# Binding the loops of the OST6 thioredoxin domain with an antibody Fv

A surface made largely of loops rich in asparagine, serine and glutamine poses an awkward chemical problem. Its polar groups are already well served by water, so a binder has to replace the hydrogen bonds it displaces while finding what nonpolar surface it can. The target here was such a site on the thioredoxin domain of OST6, a subunit of the dolichyl-diphosphooligosaccharide--protein glycosyltransferase of Saccharomyces cerevisiae.

Target sequence: QLKDDTGVITVTADNYPLLSRGVPGYFNILYITMRGTNSNGMSCQLCHDFEKTYHAVADVIRSQAPQSLNLFFTVDVNEVPQLVKDLKLQNVPHLVVYPPAESNKQSQFEWKTSPFYQYSLVPENAEN

Starting Fv: VH: QITLKESGPTLVKPTQTLTLTCTVSGFSLTDFAVHWIRQPPGKALEWLGVIWSDDIKLYNAAFMSRLTITKDNSKNQVVLTMNNMDPVDTATYYCARIWFLGNGLPYWGQGTLVTVSS VL: DIQMTQSPSSLSASVGDRVTITCKASQDVGDEFAWYQQKPGKAPKLLIYDADDRYTGVPDRFSGSGYGTDFTFTISSLQPEDIATYFCQQSKKYRLTFGQGTKLEIK

Structure prediction before any mutation:
């Protein structure tokens, strides 16, 4: 089990190929972040600031709605650069929400190709 | 809107120290590296160095002995200091910022021409 | 230190022509490679990053290819506004090196 104390699943380079198939019967909720400084000298202070809020929301949902069909993930783009290419991300941080797949599309569900709701948390676009 | 603007003297005498300031807006220096690049008239671009978001500094070996890059995150300023200027250092000096994807520099200042002569 | 050798140093072509510029790195730089356009009196503009990806707003006629040491920049159908000098750049090992440039003129 890959969940942390708040019920959030950490995506890694090793598990990304499997996890990116998604869980079609669940909301798949991705917090896409960048931890530390990348090889080009970039850091993301906003990513750090929002990470605690994301884990707090996941913890509240887990404790107060334990039968809800939500899965919460974190993805560090420094660890999983393939995600940046797969979702065509232009910045960080992002919140990406995959609603449960319709019954006739559950076998086709993947993070790369499935419809999703995307929320940029950059200040000009922080309207979650 | 992301902007960078170089400022400082336009004329420097040989042996003097050049100090240029890159003033940035629309982003935080705690998040993005800033590079210094110069271009002698009619010649190729020359990379001088970079200061990273976490203060790591890297310099072109050819200039390392006389070049210093510093920054003040709260003032949105990156400062280039180059000692012992010579007429061959006459060039347009640019500061430029990286972006999320990292390869290449999409944001440049307009540049400032620095002439070194008696 | 990684050196960039860009060819040709100048090029004259007609509107509508396919233009190709090459750049060779002295060491393997993978895809840490970019192409820029520079017009007189202006700062360079990023056109291609990661060797073959177009920067935002860059027209489809501009493309790049290559990996490792040999890189190619192509304008598929030259337009009058493409008169400029073009530069390659590598960013391997946290340091940048630029090519000497190719001056492109319209016949």
């Amino acid at each position: 089990q890959l969940k942390d104390d708040t019920g959030v699943i950490t995506v890694t380079a090793d598990n990304y190929p499997l996890l990116s198939r998604g869980v079609p019967g669940y909301f798949n909720i991705l917090y896409i972040t960048m931890r530390g400084t990348n090889s080009n000298g970039m850091s993301c202070q906003l990513c750090h600031d929002f990470e605690k809020t994301y884990h707090a929301v996941a913890d509240v949902i887990r404790s107060q709605a334990p039968q809800s069909l939500n899965l919460f993930f974190t993805v560090d783009v420094n660890e999983v650069p393939q995600l940046v290419k797969d979702l065509k991300l232009q910045n960080v941080p992002h919140l990406v929400v995959y609603p449960p797949a319709e019954s006739n599309k559950q076998s086709q569900f993947e993070w790369k190709t499935s419809p999703f709701y995307q929320y940029s948390l950059v200040p000009e676009n922080a309207e979650n | 809107q992301i902007t960078l603007k170089e400022s400082g003297p336009t004329l420097v005498k040989p042996t003097q120290t050049l100090t240029l300031t890159c003033t940035v807006s629309g982003f935080s220096l705690t998040d993005f590296a800033v590079h210094w690049i110069r271009q002698p008239p009619g010649k190729a671009l020359e990379w001088l160095g970079v200061i990273w978001s976490d203060d790591i500094k890297l310099y072109n070996a050819a200039f390392m002995s006389r070049l210093t890059i510093t920054k003040d995150n709260s003032k949105n300023q990156v400062v280039l200091t180059m000692n012992n200027m010579d007429p061959v250092d006459t060039a347009t000096y640019y500061c430029a910022r990286i972006w999320f994807l990292g390869n290449g520099l999409p944001y440049w200042g307009q540049g400032t021409l620095v002439t070194v002569s008696s | 230190d990684i050196q960039m050798t860009q060819s040709p140093s100048s090029l004259s072509a007609s509107v509508g022509d396919r233009v190709t510029i090459t750049c060779k790195a002295s060491q393997d730089v993978g895809d840490e490679f970019a192409w820029y356009q520079q017009k007189p009196g202006k700062a360079p503009k990023l056109l291609i990053y990661d060797a073959d990806d177009r920067y935002t707003g860059v027209p489809d006629r501009f493309s790049g290819s290559g990996y490792g040491t040999d890189f190619t920049f192509t304008i598929s159908s030259l337009q009058p506004e493409d008169i400029a000098t073009y530069f390659c750049q590598q960013s391997k090992k946290y340091r940048l090196t630029f090519g000497q440039g190719t001056k492109l003129e319209i016949k």

All structures were computed, and each change in binding reflects how a structure prediction model rated that variant's interface, with nothing measured. Heavy- and light-chain residues carry the prefixes H: and L:, and target residues have none. Numbering runs sequentially along each chain and follows no antibody scheme.

## The heavy and light CDR3 loops

Round 1 combined W to F at position H:99 with G to R at position H:102, and the pair was predicted to improve binding. H:W99 had only grazed N40 and M42, and H:G102 had grazed N40. Both new residues hydrogen-bonded to N40 through their backbones, and H:R102 also reached the backbone of L89. Nearby, H:F100 gained contact with M34 and a backbone hydrogen bond to N38 while leaving V84, and H:A33 lost its backbone bond to G41.

The loop probably settled where its main chain could better satisfy the target's asparagines, though neither replacement can take the credit alone. Both were carried forward in the running best.

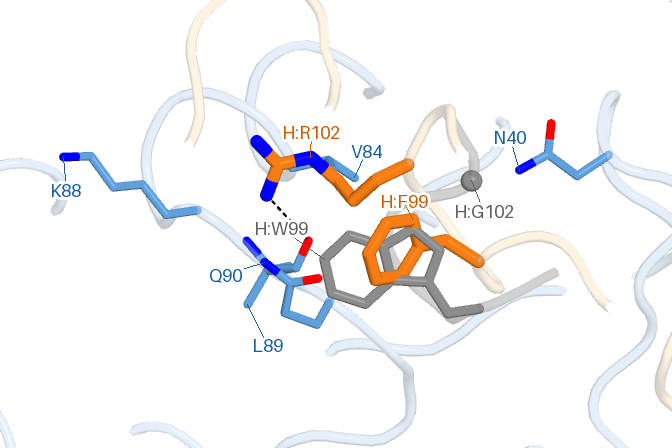
W to F at H:99 and G to R at H:102 near N40, V84, K88, L89 and Q90, with the old binder laid onto the new pose, old side chains gray, new ones orange and target residues blue. In every panel, a dashed line is a polar contact in that particular model; the text counts only contacts that most of the models share.

Round 2, K to L at position L:92, was predicted to leave binding about the same. Neither side chain made steady contact with the target, which may be why removing the charge mattered little. The bond from H:R102 to L89 dropped out, and the lysine was kept.

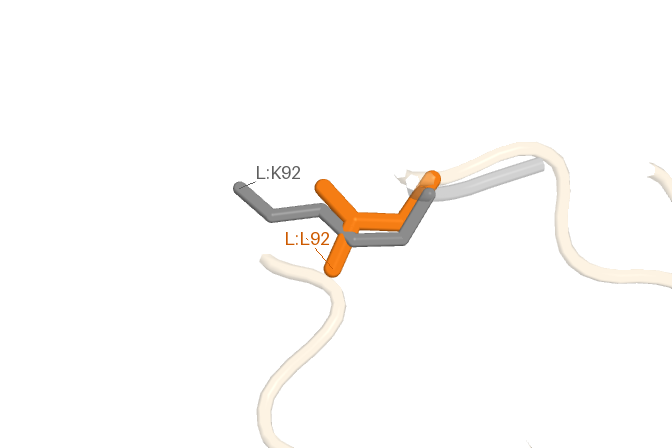
K to L at L:92, with no target residue close enough to draw.

## The heavy chain along T37 to Q45

In round 3, D to T at position H:54 made no appreciable difference to predicted binding. The aspartate had lain against T37 and hydrogen-bonded to it, whereas threonine only brushed T37 and S43. The bonds from H:D31 to Q45 and from H:R102 to L89 also disappeared. These polar contacts may have been worth little more than the bonds to water they replaced. The running best stood.

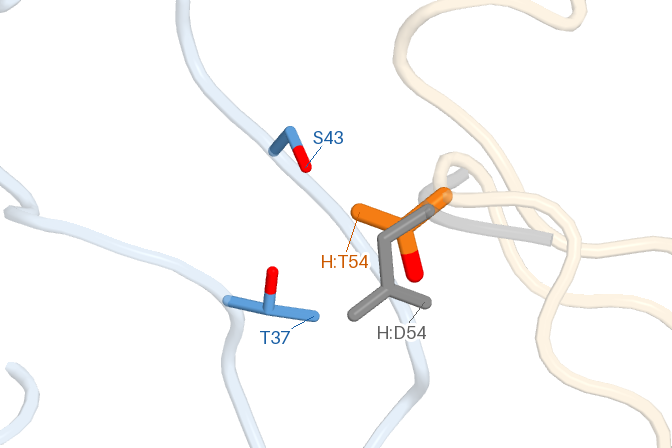
D to T at H:54, beside T37 and S43.

Round 4 paired D to S at position H:54 with I to W at position H:98, and the variant was predicted to bind far worse. The original residues had touched T37 and N40 respectively, but the new complex could not be placed reliably enough to read its contacts. Since H:54 had tolerated threonine, a bulky indole crowding the target near N40 was a reasonable suspect, although the pairing left that unproven. Neither replacement was kept.

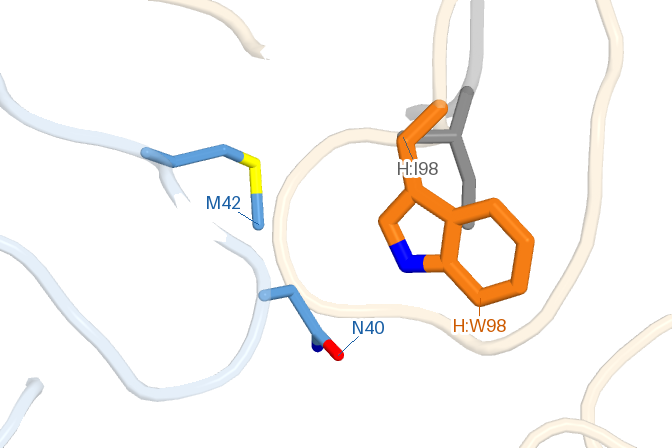
I to W at H:98, shown with N40 and M42.

Round 5 made two replacements, D to N at position H:31 and S to A at position H:53, and predicted binding stayed level. H:N31 still lay against S43 and kept the backbone-to-backbone hydrogen bond with it, but lost the bond to Q45. H:A53 gave up the hydroxyl's bonds to G41 and S43 while retaining its backbone bond to G41 and its contact with M42. Main-chain pairing therefore seemed to matter more here than the side-chain bonds. The running best was unchanged.

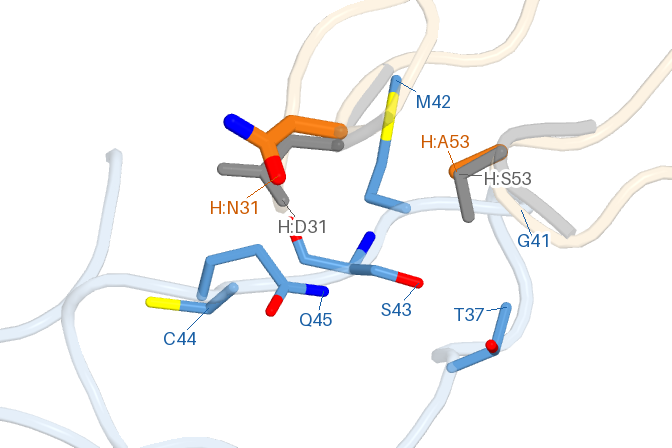
D to N at H:31 and S to A at H:53, alongside T37 and G41 through Q45.

With T to Q at position H:30, the round 6 variant was predicted to bind about as well as the running best. Glutamine, like threonine, only skimmed S43 and Q45, so its longer reach found no new partner. The bond from H:R102 to L89 was again absent, and the replacement was set aside.

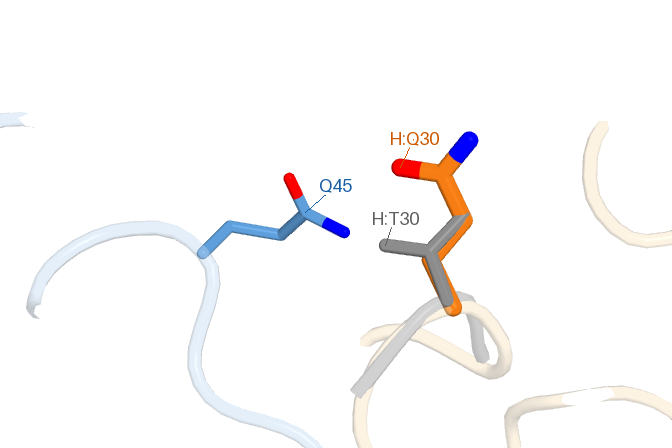
T to Q at H:30, near Q45.

Round 7 brought W to M at position H:52 together with R to S at position H:102, which was predicted to impair binding severely. H:W52 had rested on T37 and G41, and H:R102 had linked N40 and L89. No dependable arrangement emerged for the variant, so contacts could not explain the result. Trimming two large side chains may have removed support from two places at once, but their shares were unknown. Both replacements were dropped.

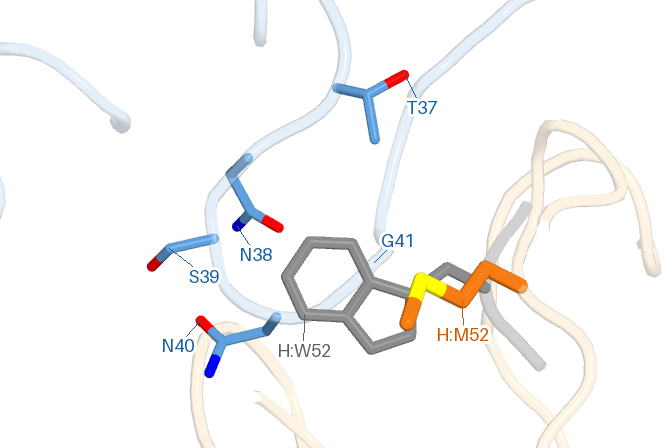
W to M at H:52, with T37 through G41.

Round 8 tried T to I at position H:30 and was predicted to improve binding slightly. Threonine had been in marginal contact with S43 and Q45, and isoleucine only grazed S43, so these contacts did not account for the small gain. H:I30 joined the running best.

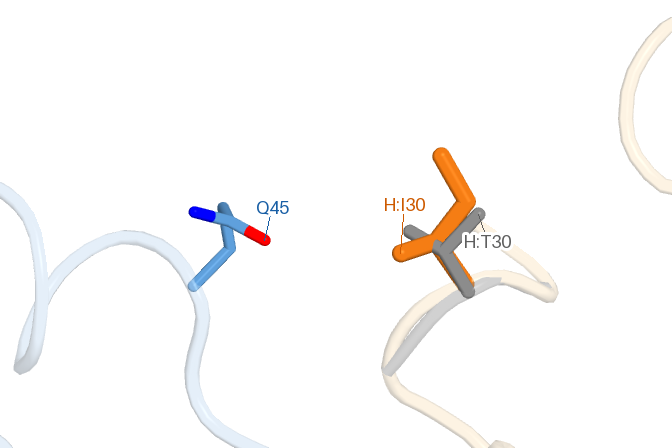
T to I at H:30, near Q45.

In round 9, S to A at position H:53 and I to A at position H:98 left predicted binding essentially unchanged. H:A53 again lost the hydroxyl's bonds and held its backbone pairing with G41. H:A98 gave up the isoleucine's contact with N40 and merely brushed M42. Elsewhere, H:I30 settled against Q45 and H:D31 left C44. Read with round 4, this suggested that H:98 could lose bulk more easily than gain it. Neither alanine was adopted.

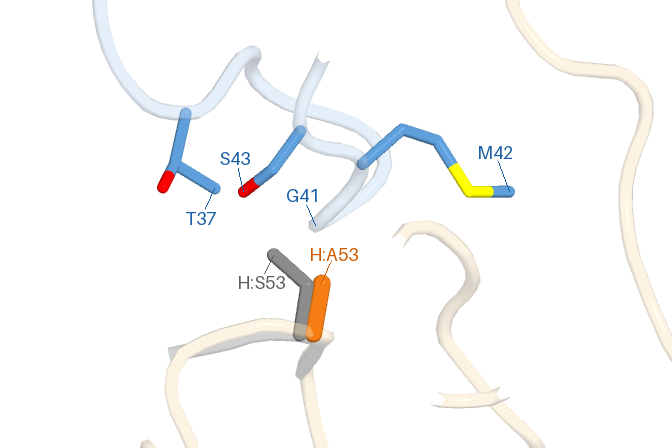
S to A at H:53, among T37, G41, M42 and S43.

Round 10 combined W to R at position H:52 with S to A at position H:53, and the prediction was for similar binding. Arginine kept the tryptophan's contact with G41 but not with T37, and alanine behaved as before. New contacts formed from H:F32 to E127 and from H:Y107 to the backbone of A126, without a net benefit. The running best stayed in place.

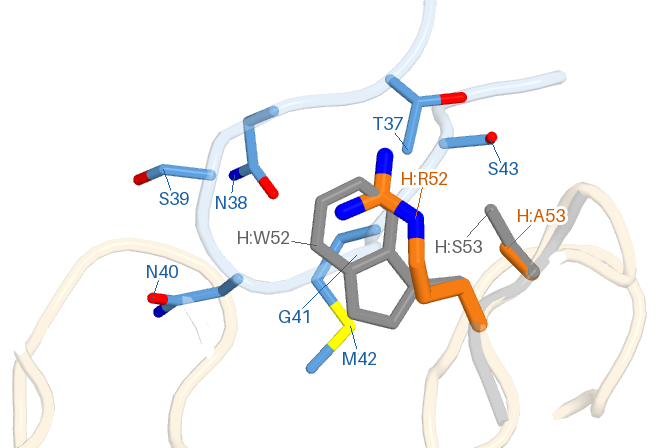
W to R at H:52 and S to A at H:53, facing T37 through S43.

Round 11 tested S to A at position H:53 alone, and it too was predicted to be neutral. The backbone bond to G41 and the contact with M42 survived, supporting the view that the hydroxyl was dispensable. H:I2 and H:G26 picked up E127 and N128, while the contacts from H:D31 to C44 and from H:R102 to L89 were lost. Serine was retained.

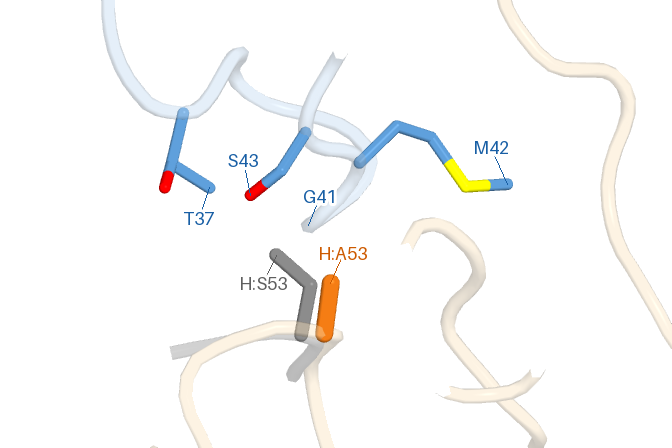
S to A at H:53, with T37, G41, M42 and S43.

Round 12 joined W to R at position H:52 with Y to G at position L:94, and this variant was predicted to bind better. H:R52 lay against G41 as the tryptophan had, but now hydrogen-bonded to T37 and the backbone of N38. L:Y94 had pressed against S39, which the glycine hardly reached.

Arginine's several hydrogen-bond donors suit a loop rich in oxygen atoms. Because it had not made these bonds in round 10, removing the tyrosine may have given it or the target loop room to adjust. The glycine was never tested alone, so that remained an inference. Both replacements entered the running best.

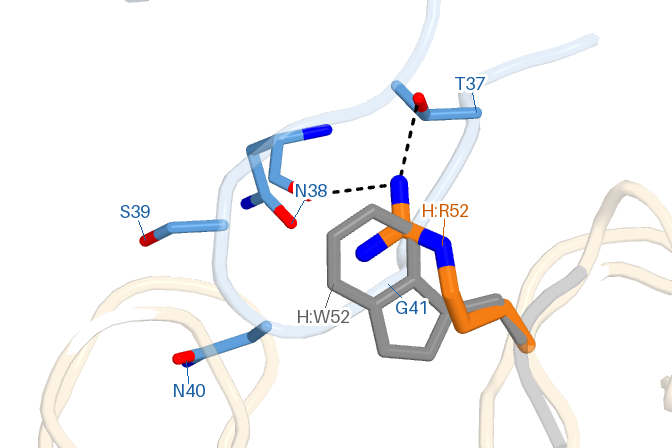
W to R at H:52, next to T37 through G41.

## CDR-H3 and CDR-H1 around M42 and the V84 to V92 stretch

Round 13 introduced F to H at position H:100 and L to N at position H:101, and was predicted to impair binding greatly. H:F100 had nestled among M34, M42, S43 and V92, while H:L101 had covered V84, L89, Q90 and N91. Histidine hydrogen-bonded to the backbones of S43 and V92 and touched N91 and V92, but lost both methionines and the backbone bonds to N38 and N40. Asparagine made only glancing contacts. The bond from H:F99 to N40 and a salt bridge from H:R97 to E127 also went.

New hydrogen bonds apparently could not repay the loss of packing on this largely nonpolar patch. The two effects could not be separated, and the pair was discarded.

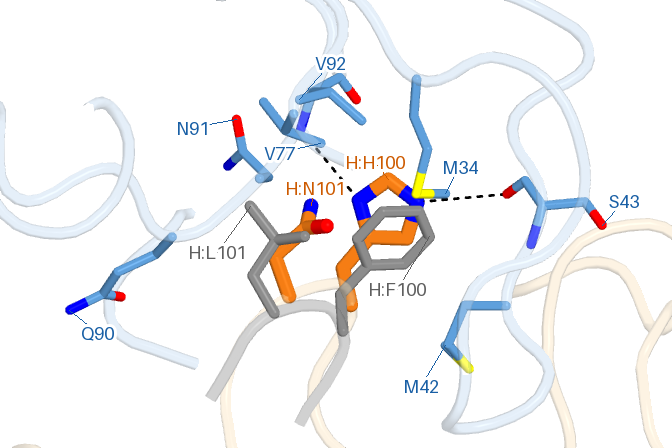
F to H at H:100 and L to N at H:101, with M34, M42, S43, V77 and Q90 through V92.

In round 14, D to Y at position H:31 came with A to Y at position H:33, and the design was predicted to bind much worse. H:D31 had paired with the S43 backbone and contacted C44 and Q45, whereas H:Y31 lay against P123 instead. H:Y33 kept the alanine's contact with G41, adding a hydrogen bond there and contact with M42. However, H:F32 lost M42, and H:R52 lost N38 and G41. One or both rings probably pushed the target loop out of register. The running best was kept.

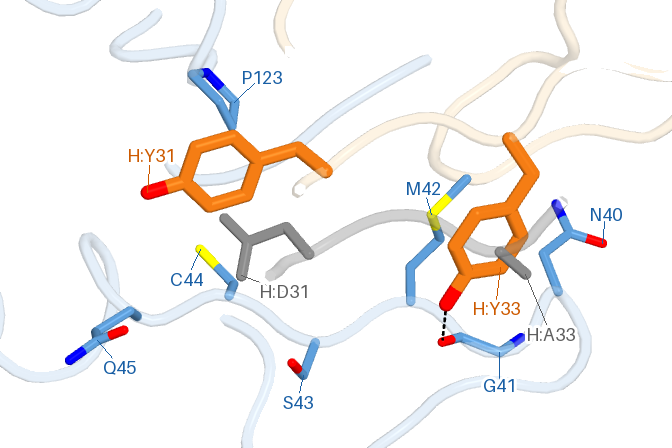
D to Y at H:31 and A to Y at H:33, with N40 through Q45 and P123.

Round 15, L to V at position H:101, was predicted to impair binding. Valine still reached V84 and Q90 but no longer L89 or N91. Farther off, H:Y107 and L:Y55 made new contacts with E127 as H:R97 lost its salt bridge there. Both side chains are hydrophobic, so the loss suggested that leucine's length and shape mattered. Leucine stayed.

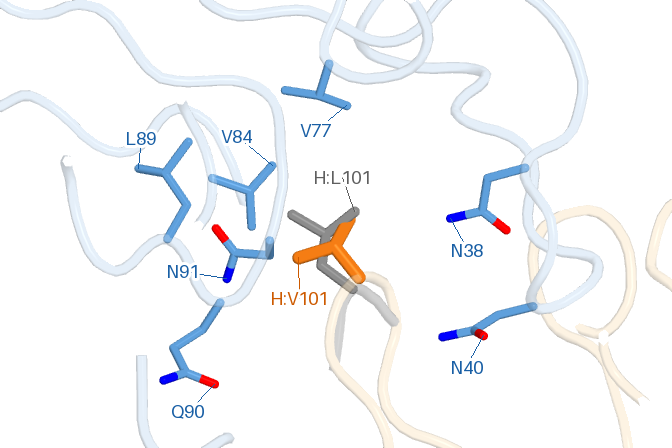
L to V at H:101, with N38, N40, V77, V84 and L89 through N91.

## The whole interface

The best design overall came from round 12 and was predicted to bind far better than the start, with a confidently modelled interface. Its five new residues were H:I30, H:R52, H:F99, H:R102 and L:G94.

Final Fv: VH: QITLKESGPTLVKPTQTLTLTCTVSGFSLIDFAVHWIRQPPGKALEWLGVIRSDDIKLYNAAFMSRLTITKDNSKNQVVLTMNNMDPVDTATYYCARIFFLRNGLPYWGQGTLVTVSS VL: DIQMTQSPSSLSASVGDRVTITCKASQDVGDEFAWYQQKPGKAPKLLIYDADDRYTGVPDRFSGSGYGTDFTFTISSLQPEDIATYFCQQSKKGRLTFGQGTKLEIK

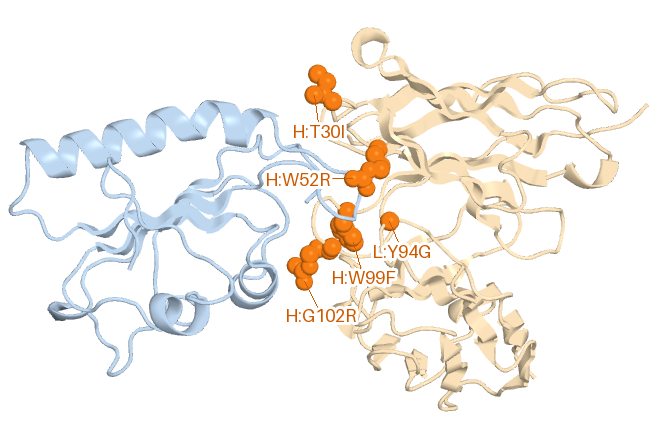
The whole final complex, with the target pale blue, the binder pale orange and the side chains that differ from the start as orange spheres.

The predictions favored a hydrophobic CDR-H3 tip, with an aromatic ring at H:100 against M34, M42 and V92, and leucine at H:101 spanning V84 and L89 to N91. Around it they favored H:F99 with H:R102, both offering backbone hydrogen bonds to N40, and H:R52 with a small L:94, the arginine bonding to T37 and N38. Main-chain pairing from H:31 to S43 and from H:53 to G41 appeared to hold the target loop, while the side-chain bonds at H:31, H:53 and H:54 seemed optional.

The changes to avoid were a shorter side chain at H:101, a polar pair at H:100 and H:101, and smaller residues at H:52 and H:102 together. Large rings at H:31, H:33 and H:98 occurred only in pairs of replacements predicted to bind far worse, so the predictions favored compact side chains at those positions.